The target is the C-terminal domain-containing protein of the alpha-glycerophosphate oxidase type from a Deltaproteobacteria bacterium, possibly represented here by a single domain. The site is mostly helical and rich in acidic side chains, and the binder is a nanobody of 113 residues. Every structure and every effect on binding described here comes from computation, with nothing measured by experiment.

Target sequence: MSDQRLLSPLVPGRPEILAIVDWAVHRELAQTVCDVMVRRTQLYFRDTNQGLDATEAVADRMAELLGWDEDRRNEEVLRYQDEVALSRRWRDEL

Starting nanobody: QVQLVESGGGLVQPGRSLRLSCAASGYISSVWSMAWYRQAPGKQRELVASIYYLGITNYADSVKGRFTISRDNGKNTVYLQMNSLKPEDTAVYYCNVRSGKYWGQGTQVTVSS

Folding the sequences together gives this model.
Amino acid sequence: MSDQRLLSPLVPGRPEILAIVDWAVHRELAQTVCDVMVRRTQLYFRDTNQGLDATEAVADRMAELLGWDEDRRNEEVLRYQDEVALSRRWRDEL
Amino acid sequence: QVQLVESGGGLVQPGRSLRLSCAASGYISSVWSMAWYRQAPGKQRELVASIYYLGITNYADSVKGRFTISRDNGKNTVYLQMNSLKPEDTAVYYCNVRSGKYWGQGTQVTVSS
């Protein structure tokens, strides 16, 4: 066990751990935070808060793995949060 | 370097209100989340409320309808308005910025007769 952060839960009370990001990037070729949250882990669908608690930890780990600078890391956080906001807009149009 | 300073904690009677503030100094980005966590004696730290870019909020079930998180990006400050306080809300409340990365030292809230 060389990096204990990788065993940390992404969302409290859920089974997904930070190491799933490494798997998504290396084995499933995820290139964006949205790839991880929507298509690989599906926290967007499975978590009641659509994985928002995990967004920044995922982005920070992807930045380490893929060499993103801070501007790119923040852009990826923003894009995922925009996706969540869009999904919730239909509920608010009443 | 980000420094977080909480204020507004104290001893109050059940049913009363408190407002917590957390001011950040140093650089923070408007896209970073801000949150309040709490830890009661003998329990694990738990998320109370979080606020994200675009004003999306999330609340623990135990505080929905009673607590309101807000932020003032011009002052780099996050607030927690706590209404209808219960003894179960007794805890040290911690400010958090950037999802677990930056933490304050905590402020005690005690709700007791």

Residues are numbered sequentially along each chain, without an antibody numbering scheme. The target offers the acids D53, E56, D60, E70 and D82, the polar N49, N74 and Q81, the basic R73 and R88, and the nonpolar L52, V77, L78, V84 and A85. The nanobody meets them with CDR1 (around positions 31 to 33), CDR2 (around 52 to 58) and CDR3 (98 and 99). Mutations are always in the nanobody. Each mutant is built on, and compared with, the best design so far, called the reference.

The first mutant combines Y52S and S99I, and predicted affinity decreases sharply. In the starting design, binder Y52 lies against target L52 and Q81 and hydrogen-bonds to target D53, while binder S99 bonds to the target's E56 and D53 backbone. Serine lacks the ring's reach, and isoleucine has no hydroxyl. The mutant cannot be placed reliably on the target, so these losses are only a likely explanation.

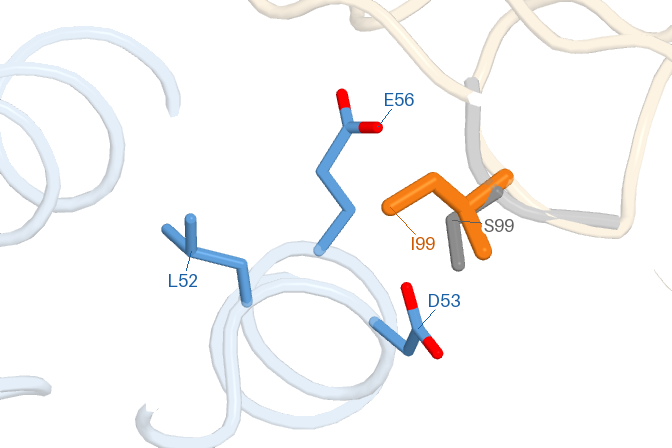
S99I with the mutant laid onto the earlier pose near target L52, D53 and E56, showing the old side chain in gray, the new in orange and the target's residues in blue. In every panel, a dashed line is a polar contact in that particular model; the text goes by what most predictions agree on, which may be fewer bonds.

Y53M with I56L is predicted to strengthen binding. Binder M53 preserves the tyrosine's contact with target L78 and its backbone bond to Q81. Binder I56 touched only target V84 and A85, whereas leucine also reaches L52, Q81 and R88. Branching farther from the backbone may help it cover this patch, although the two mutations are not tested separately. Both pass into the new reference.

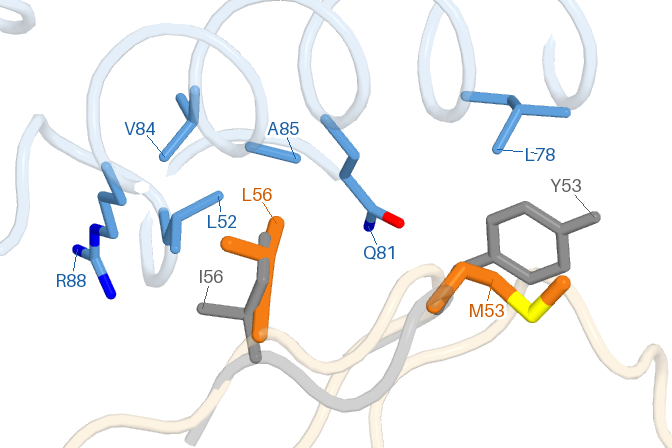
I56L and Y53M beside target L52, L78, Q81, V84, A85 and R88.

The triple mutant M53V, N58L, R98N is far inferior by the score. Binder R98 forms salt bridges with target D60 and E70. Asparagine hydrogen-bonds to target D60 and R73 but has no charge to pair with the acids. Binder V53 loses the backbone bond to target Q81, and binder L58 adds target L52 to its contact with N49. New hydrogen bonds from CDR1 apparently cannot make up for the losses.

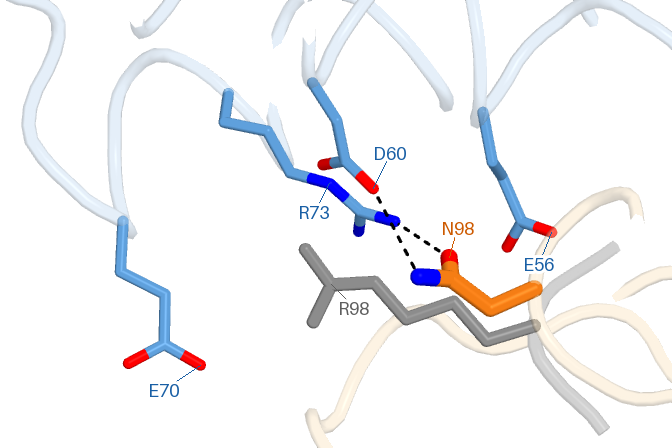
R98N among target E56, D60, E70 and R73.

With W32Y and M53G, predicted affinity increases. Binder position 32 only grazes the target as either aromatic residue, and G53 gives up the methionine's contact with target L78. The gains lie nearby: binder V31 now touches target L78 and bonds through its backbone to Q81, and binder Y52 bonds to target N49. Binder S99 loses its bonds involving backbone atoms. Glycine may let the loops settle differently, but the contacts do not clearly explain the gain. This mutant becomes the reference.

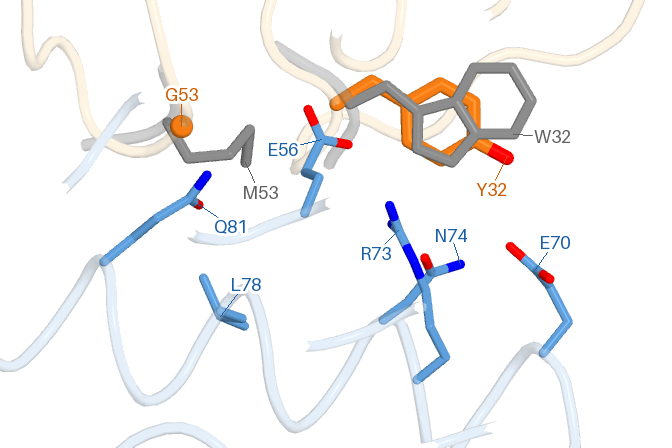
W32Y and M53G with target E56, E70, R73, N74, L78 and Q81.

V31N together with Y32Q is predicted to weaken binding greatly. Binder V31 rests on target N74, V77 and L78. Asparagine keeps V77 and bonds to the N74 backbone but leaves L78, consistent with a polar group suiting this surface less well. Binder Q32 comes against target E56, while binder S99 stops packing there.

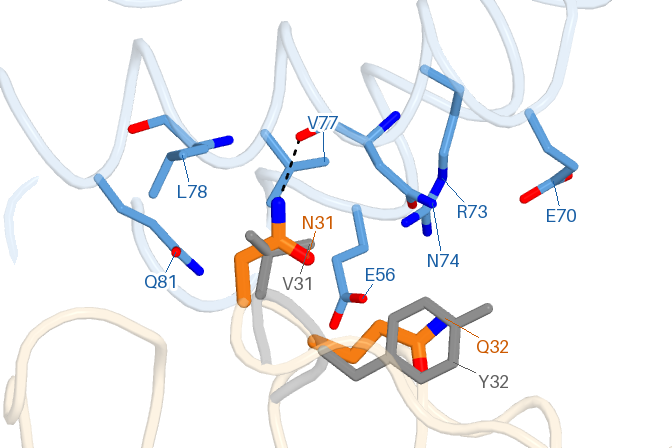
V31N and Y32Q near target E56, N74, V77 and L78.

Y32R and S33D leave predicted affinity essentially unchanged. Binder R32 sits near the like charge of target R73. Binder D33 retains the backbone bond to target E56 but replaces the serine's hydrogen-bonding hydroxyl with an acid close to target D53 and E56. Binder R98 shifts its salt bridging from target D60 and E70 to D53. Two like-charge approaches thus carry no evident net cost, and the reference stays.

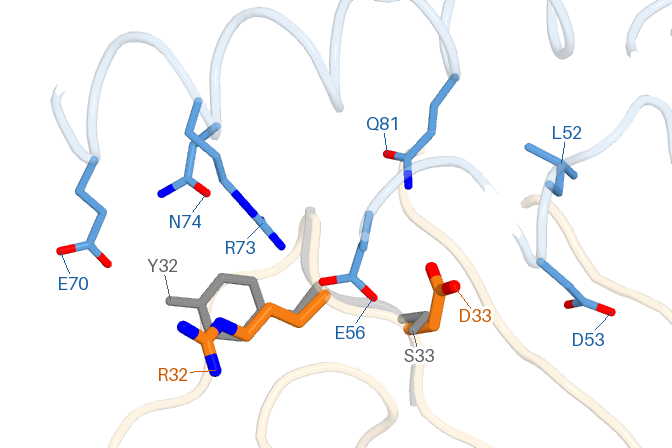
S33D and Y32R near target D53, E56 and R73.

The mutant carrying V31A and R98K is inferior by the score. Binder A31 still touches target N74, V77 and L78 but loses the backbone bond to Q81. Binder K98 remains near the positive target R73 without reproducing either salt bridge. Charge alone may therefore be insufficient here: arginine's longer, forked side chain can span two acids more readily than lysine can.

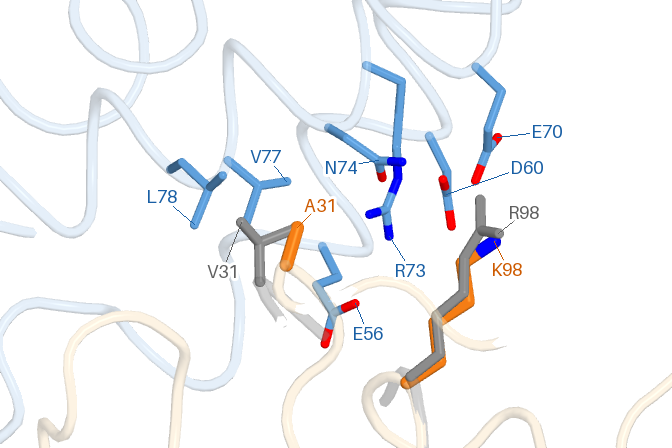
V31A and R98K with target D60, E70, R73, N74, V77 and L78.

Combining S33D, L54N and S99R is predicted to strengthen binding. Binder L54 made nonpolar contact with target L78, Q81, D82 and A85. Asparagine instead hydrogen-bonds to Q81 and D82. Binder R99 forms a salt bridge with target D53 and lies along E56, perhaps offsetting the charge that binder D33 again brings near both. Binder S50 also gains a bond to target D53. The credit belongs to the set, and all three mutations enter the reference, in which binder Y32 bonds to target E70.

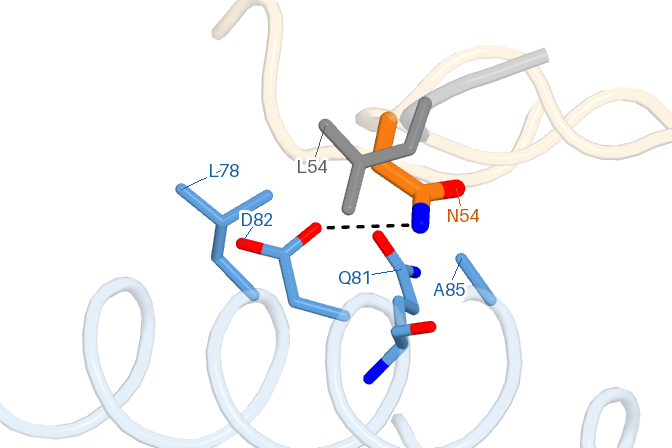
L54N beside target L78, Q81, D82 and A85.

Predicted affinity falls steeply with Y32K and Y52L. Binder Y52 had been bonding to target N49 and D53 while lying against L52, D53 and Q81, and leucine can offer no such side-chain bonds. The hydroxyl of binder Y32, available to target E70, also disappears. No dependable binding geometry emerges, so what the replacements touch is unknown.

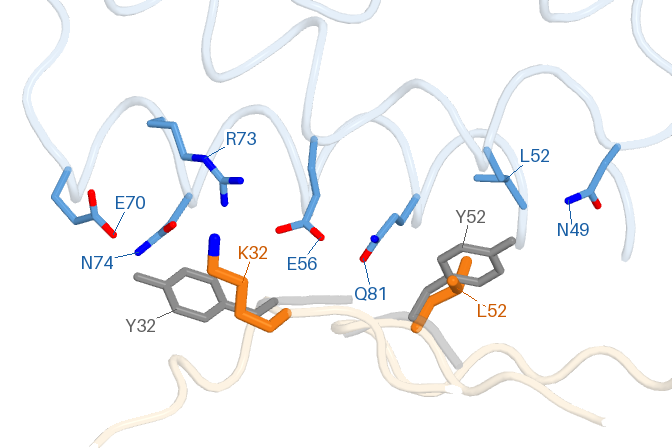
Y52L and Y32K with target N49, L52, E70 and Q81.

Y32M paired with N54Q is much inferior by the score. Binder M32 loses the hydrogen bond to target E70 and hardly reaches the surface. Binder Q54 keeps a bond to target D82 but loses those to Q81, and binder S50 releases target D53. Glutamine has the same amide as asparagine on a longer arm, which suggests that exact reach matters at this position.

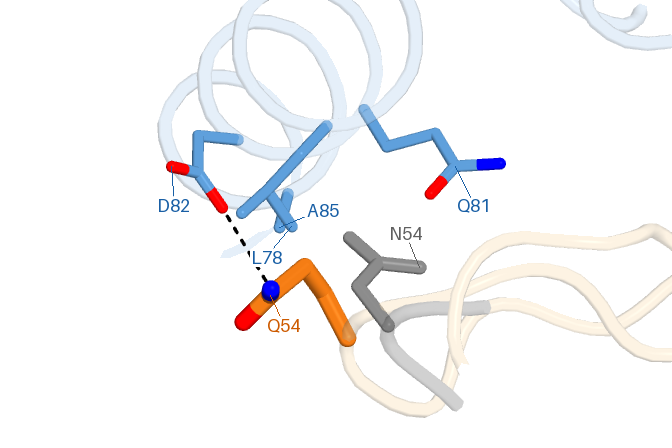
N54Q beside target L78, Q81, D82 and A85.

L56D and N58R cause a large decrease in predicted affinity. Binder L56 had covered target V84 and A85, and binder N58 had touched target N49. Neither replacement holds a stable contact, and the nanobody binds in a different orientation in the model. Burying an aspartate against a nonpolar patch is costly, which could contribute to the shift.

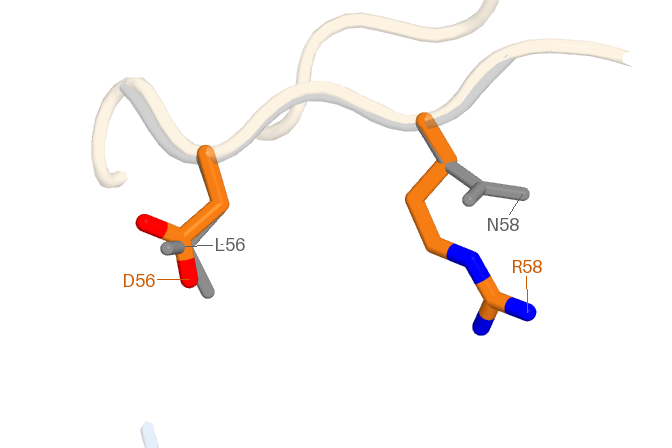
L56D and N58R with the old binder laid onto the new pose, where no target residue is close enough to be drawn.

Introducing Y32R with G53N is predicted to weaken binding severely, and the mutant's placement is uncertain. The reference bonds to target E70 through binder Y32 and to target Q81 through the backbone of binder G53. Y32R was part of a neutral mutant earlier, so suspicion falls on position 53. Larger residues have fitted there before, but the present loop may need glycine's freedom.

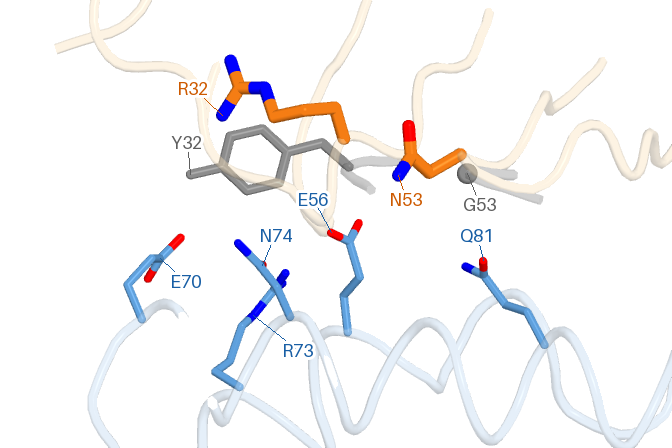
Y32R and G53N with the mutant laid onto the earlier pose near target E70, R73 and Q81.

When Y32R is joined by N54L, predicted affinity again decreases sharply. Binder R32 turns the hydrogen bond with target E70 into a salt bridge, though next to target R73. Binder L54 touches target Q81 and D82 without the asparagine's hydrogen bonds, and binder S50 loses target D53. Leucine served in earlier references, so any preference for asparagine may depend on the surrounding residues.

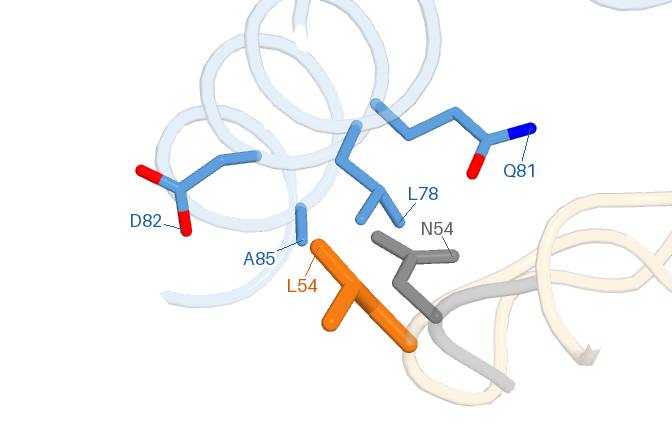
N54L beside target L78, Q81, D82 and A85.

The V31F, Y52H mutant ranks far inferior by the score. Phenylalanine may be too bulky for the spot that binder V31 occupies against target N74 and V77. Histidine is shorter than binder Y52 and may fail to reach target N49 and D53. Both ideas remain conjecture, since the complex cannot be modelled with confidence.

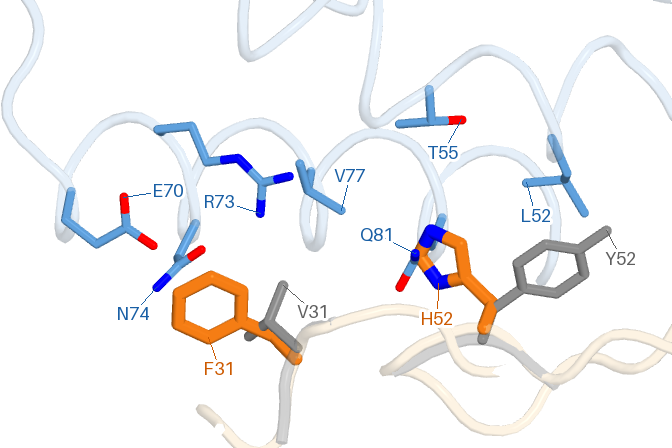
V31F and Y52H with the mutant laid onto the earlier pose near target L52, N74, V77 and Q81.

Y32N, L56Q and R99H together are predicted to weaken binding substantially. Binder N32 bonds to target E56 in place of E70. Binder Q56 bonds to the target's Q81 backbone and keeps A85 but leaves V84. Binder H99 exchanges the salt bridge with target D53 for a bond to its backbone. The new hydrogen bonds seem a poor trade for nonpolar contact and charge pairing.

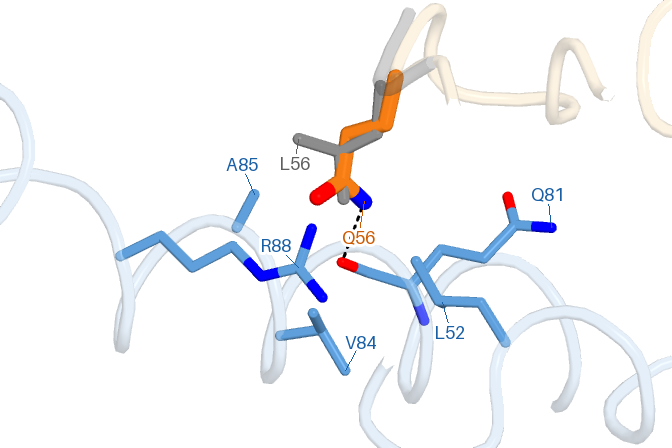
L56Q near target Q81, V84 and A85.

A large drop in predicted affinity follows S29L with N54T. Binder S29 only brushes target N74, whereas binder N54 bonds to both Q81 and D82 of the target. Threonine is shorter and branches next to the backbone, so it may not sustain those bonds. The model gives no trustworthy placement from which to check this.

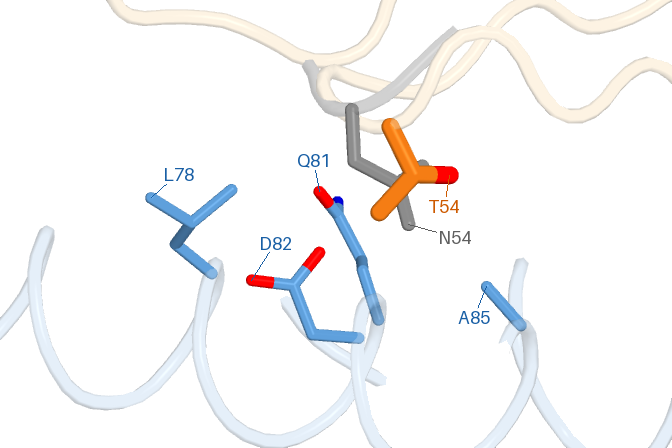
N54T with the mutant laid onto the earlier pose near target Q81 and D82.

D33L, N58H and R98N make a mutant that is greatly inferior by the score. Binder L33 removes the like-charge approach to the target's acids and keeps the backbone bond to E56, and binder H58 gains a bond to target N49. However, binder N98 bonds only to target R73, losing D60 and E70, and binder R99 loses its salt bridge to target D53. The missing charge pairs plausibly outweigh the gains.

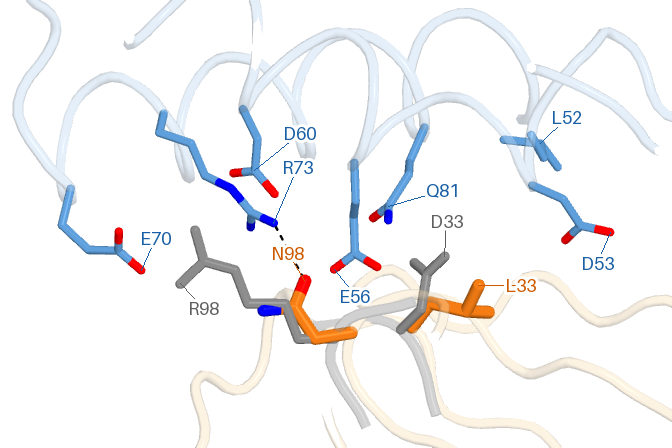
D33L and R98N near target D53, E56, D60, E70 and R73.

V31E with N58H lowers predicted affinity greatly, and no convincing complex forms in the model. Binder V31 had rested on target N74 and V77, and binder N58 on target N49. Histidine at 58 kept that contact in the previous mutant, so an acid facing nonpolar V77 is the likelier difficulty, though neither mutation is isolated.

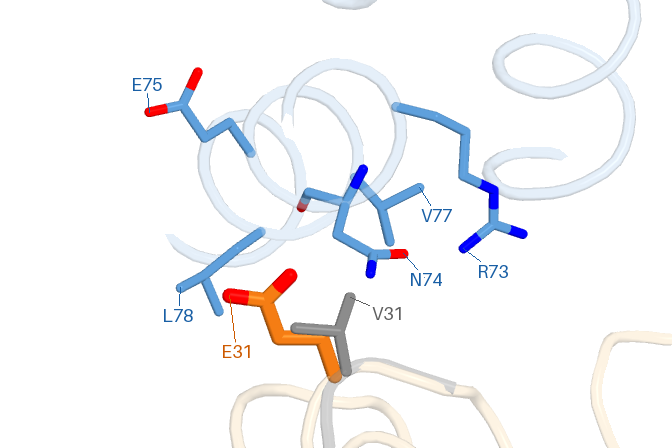
V31E with the mutant laid onto the earlier pose near target N74, V77 and L78.

The combination G53H, N54R, N58H is predicted to weaken binding by a wide margin. Binder G53 and N54 had both bonded to target Q81. In a changed orientation, binder H53 lies on target L52 and D53, binder R54 pairs with target D53, and binder H58 has no lasting partner. The new salt bridge comes at the expense of the whole arrangement around Q81.

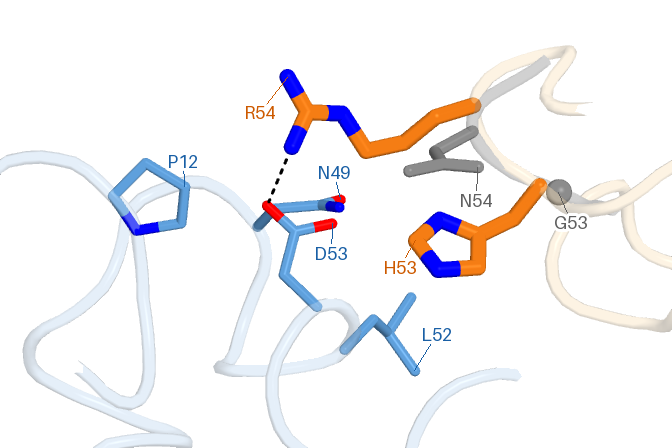
N54R and G53H with the old binder laid onto the new pose, near target N49, L52 and D53.

The best design is therefore the reference reached with S33D, L54N and S99R, which also carries W32Y, Y53G and I56L relative to the start. Its predicted affinity is far higher than the starting design's, and its interface is modelled with confidence.

Final nanobody: QVQLVESGGGLVQPGRSLRLSCAASGYISSVYDMAWYRQAPGKQRELVASIYGNGLTNYADSVKGRFTISRDNGKNTVYLQMNSLKPEDTAVYYCNVRRGKYWGQGTQVTVSS

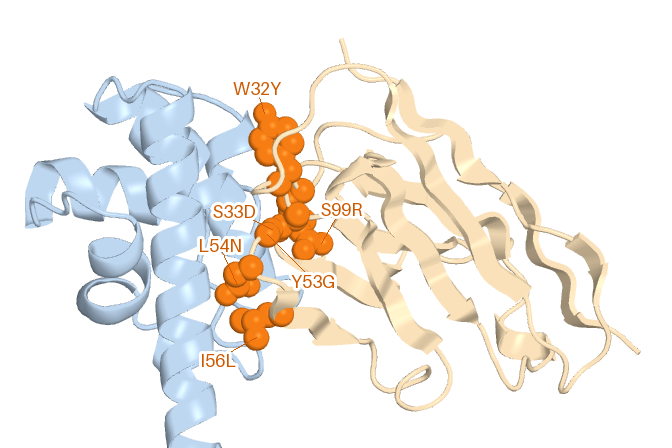
The whole final complex, with the target in pale blue, the binder in pale orange and the side chains that differ from the start as orange spheres.

What this target wants must be inferred from mutations made in groups. On its acidic side, the predictions favor arginine at binder 98 to bridge target D60 and E70, and at binder 99 to pair with target D53. Aspartate at binder 33 is tolerated beside those acids, its backbone bonding to target E56. Tyrosine suits binder 32, where it reaches target E70.

In CDR2, the predictions favor tyrosine at 52 for both packing and hydrogen bonding around target N49, L52 and D53, and glycine at 53 with asparagine at 54 to engage target Q81 and D82. Asparagine at 58 rests on target N49. The nonpolar patches are best met by modest aliphatic side chains: binder V31 on target V77, and binder L56 on target V84 and A85. The predictions argue against polar or charged groups at binder 31 and 56, a bulky ring at 31, replacing Y52 or either arginine, and altering the G53 and N54 pair once it is in place.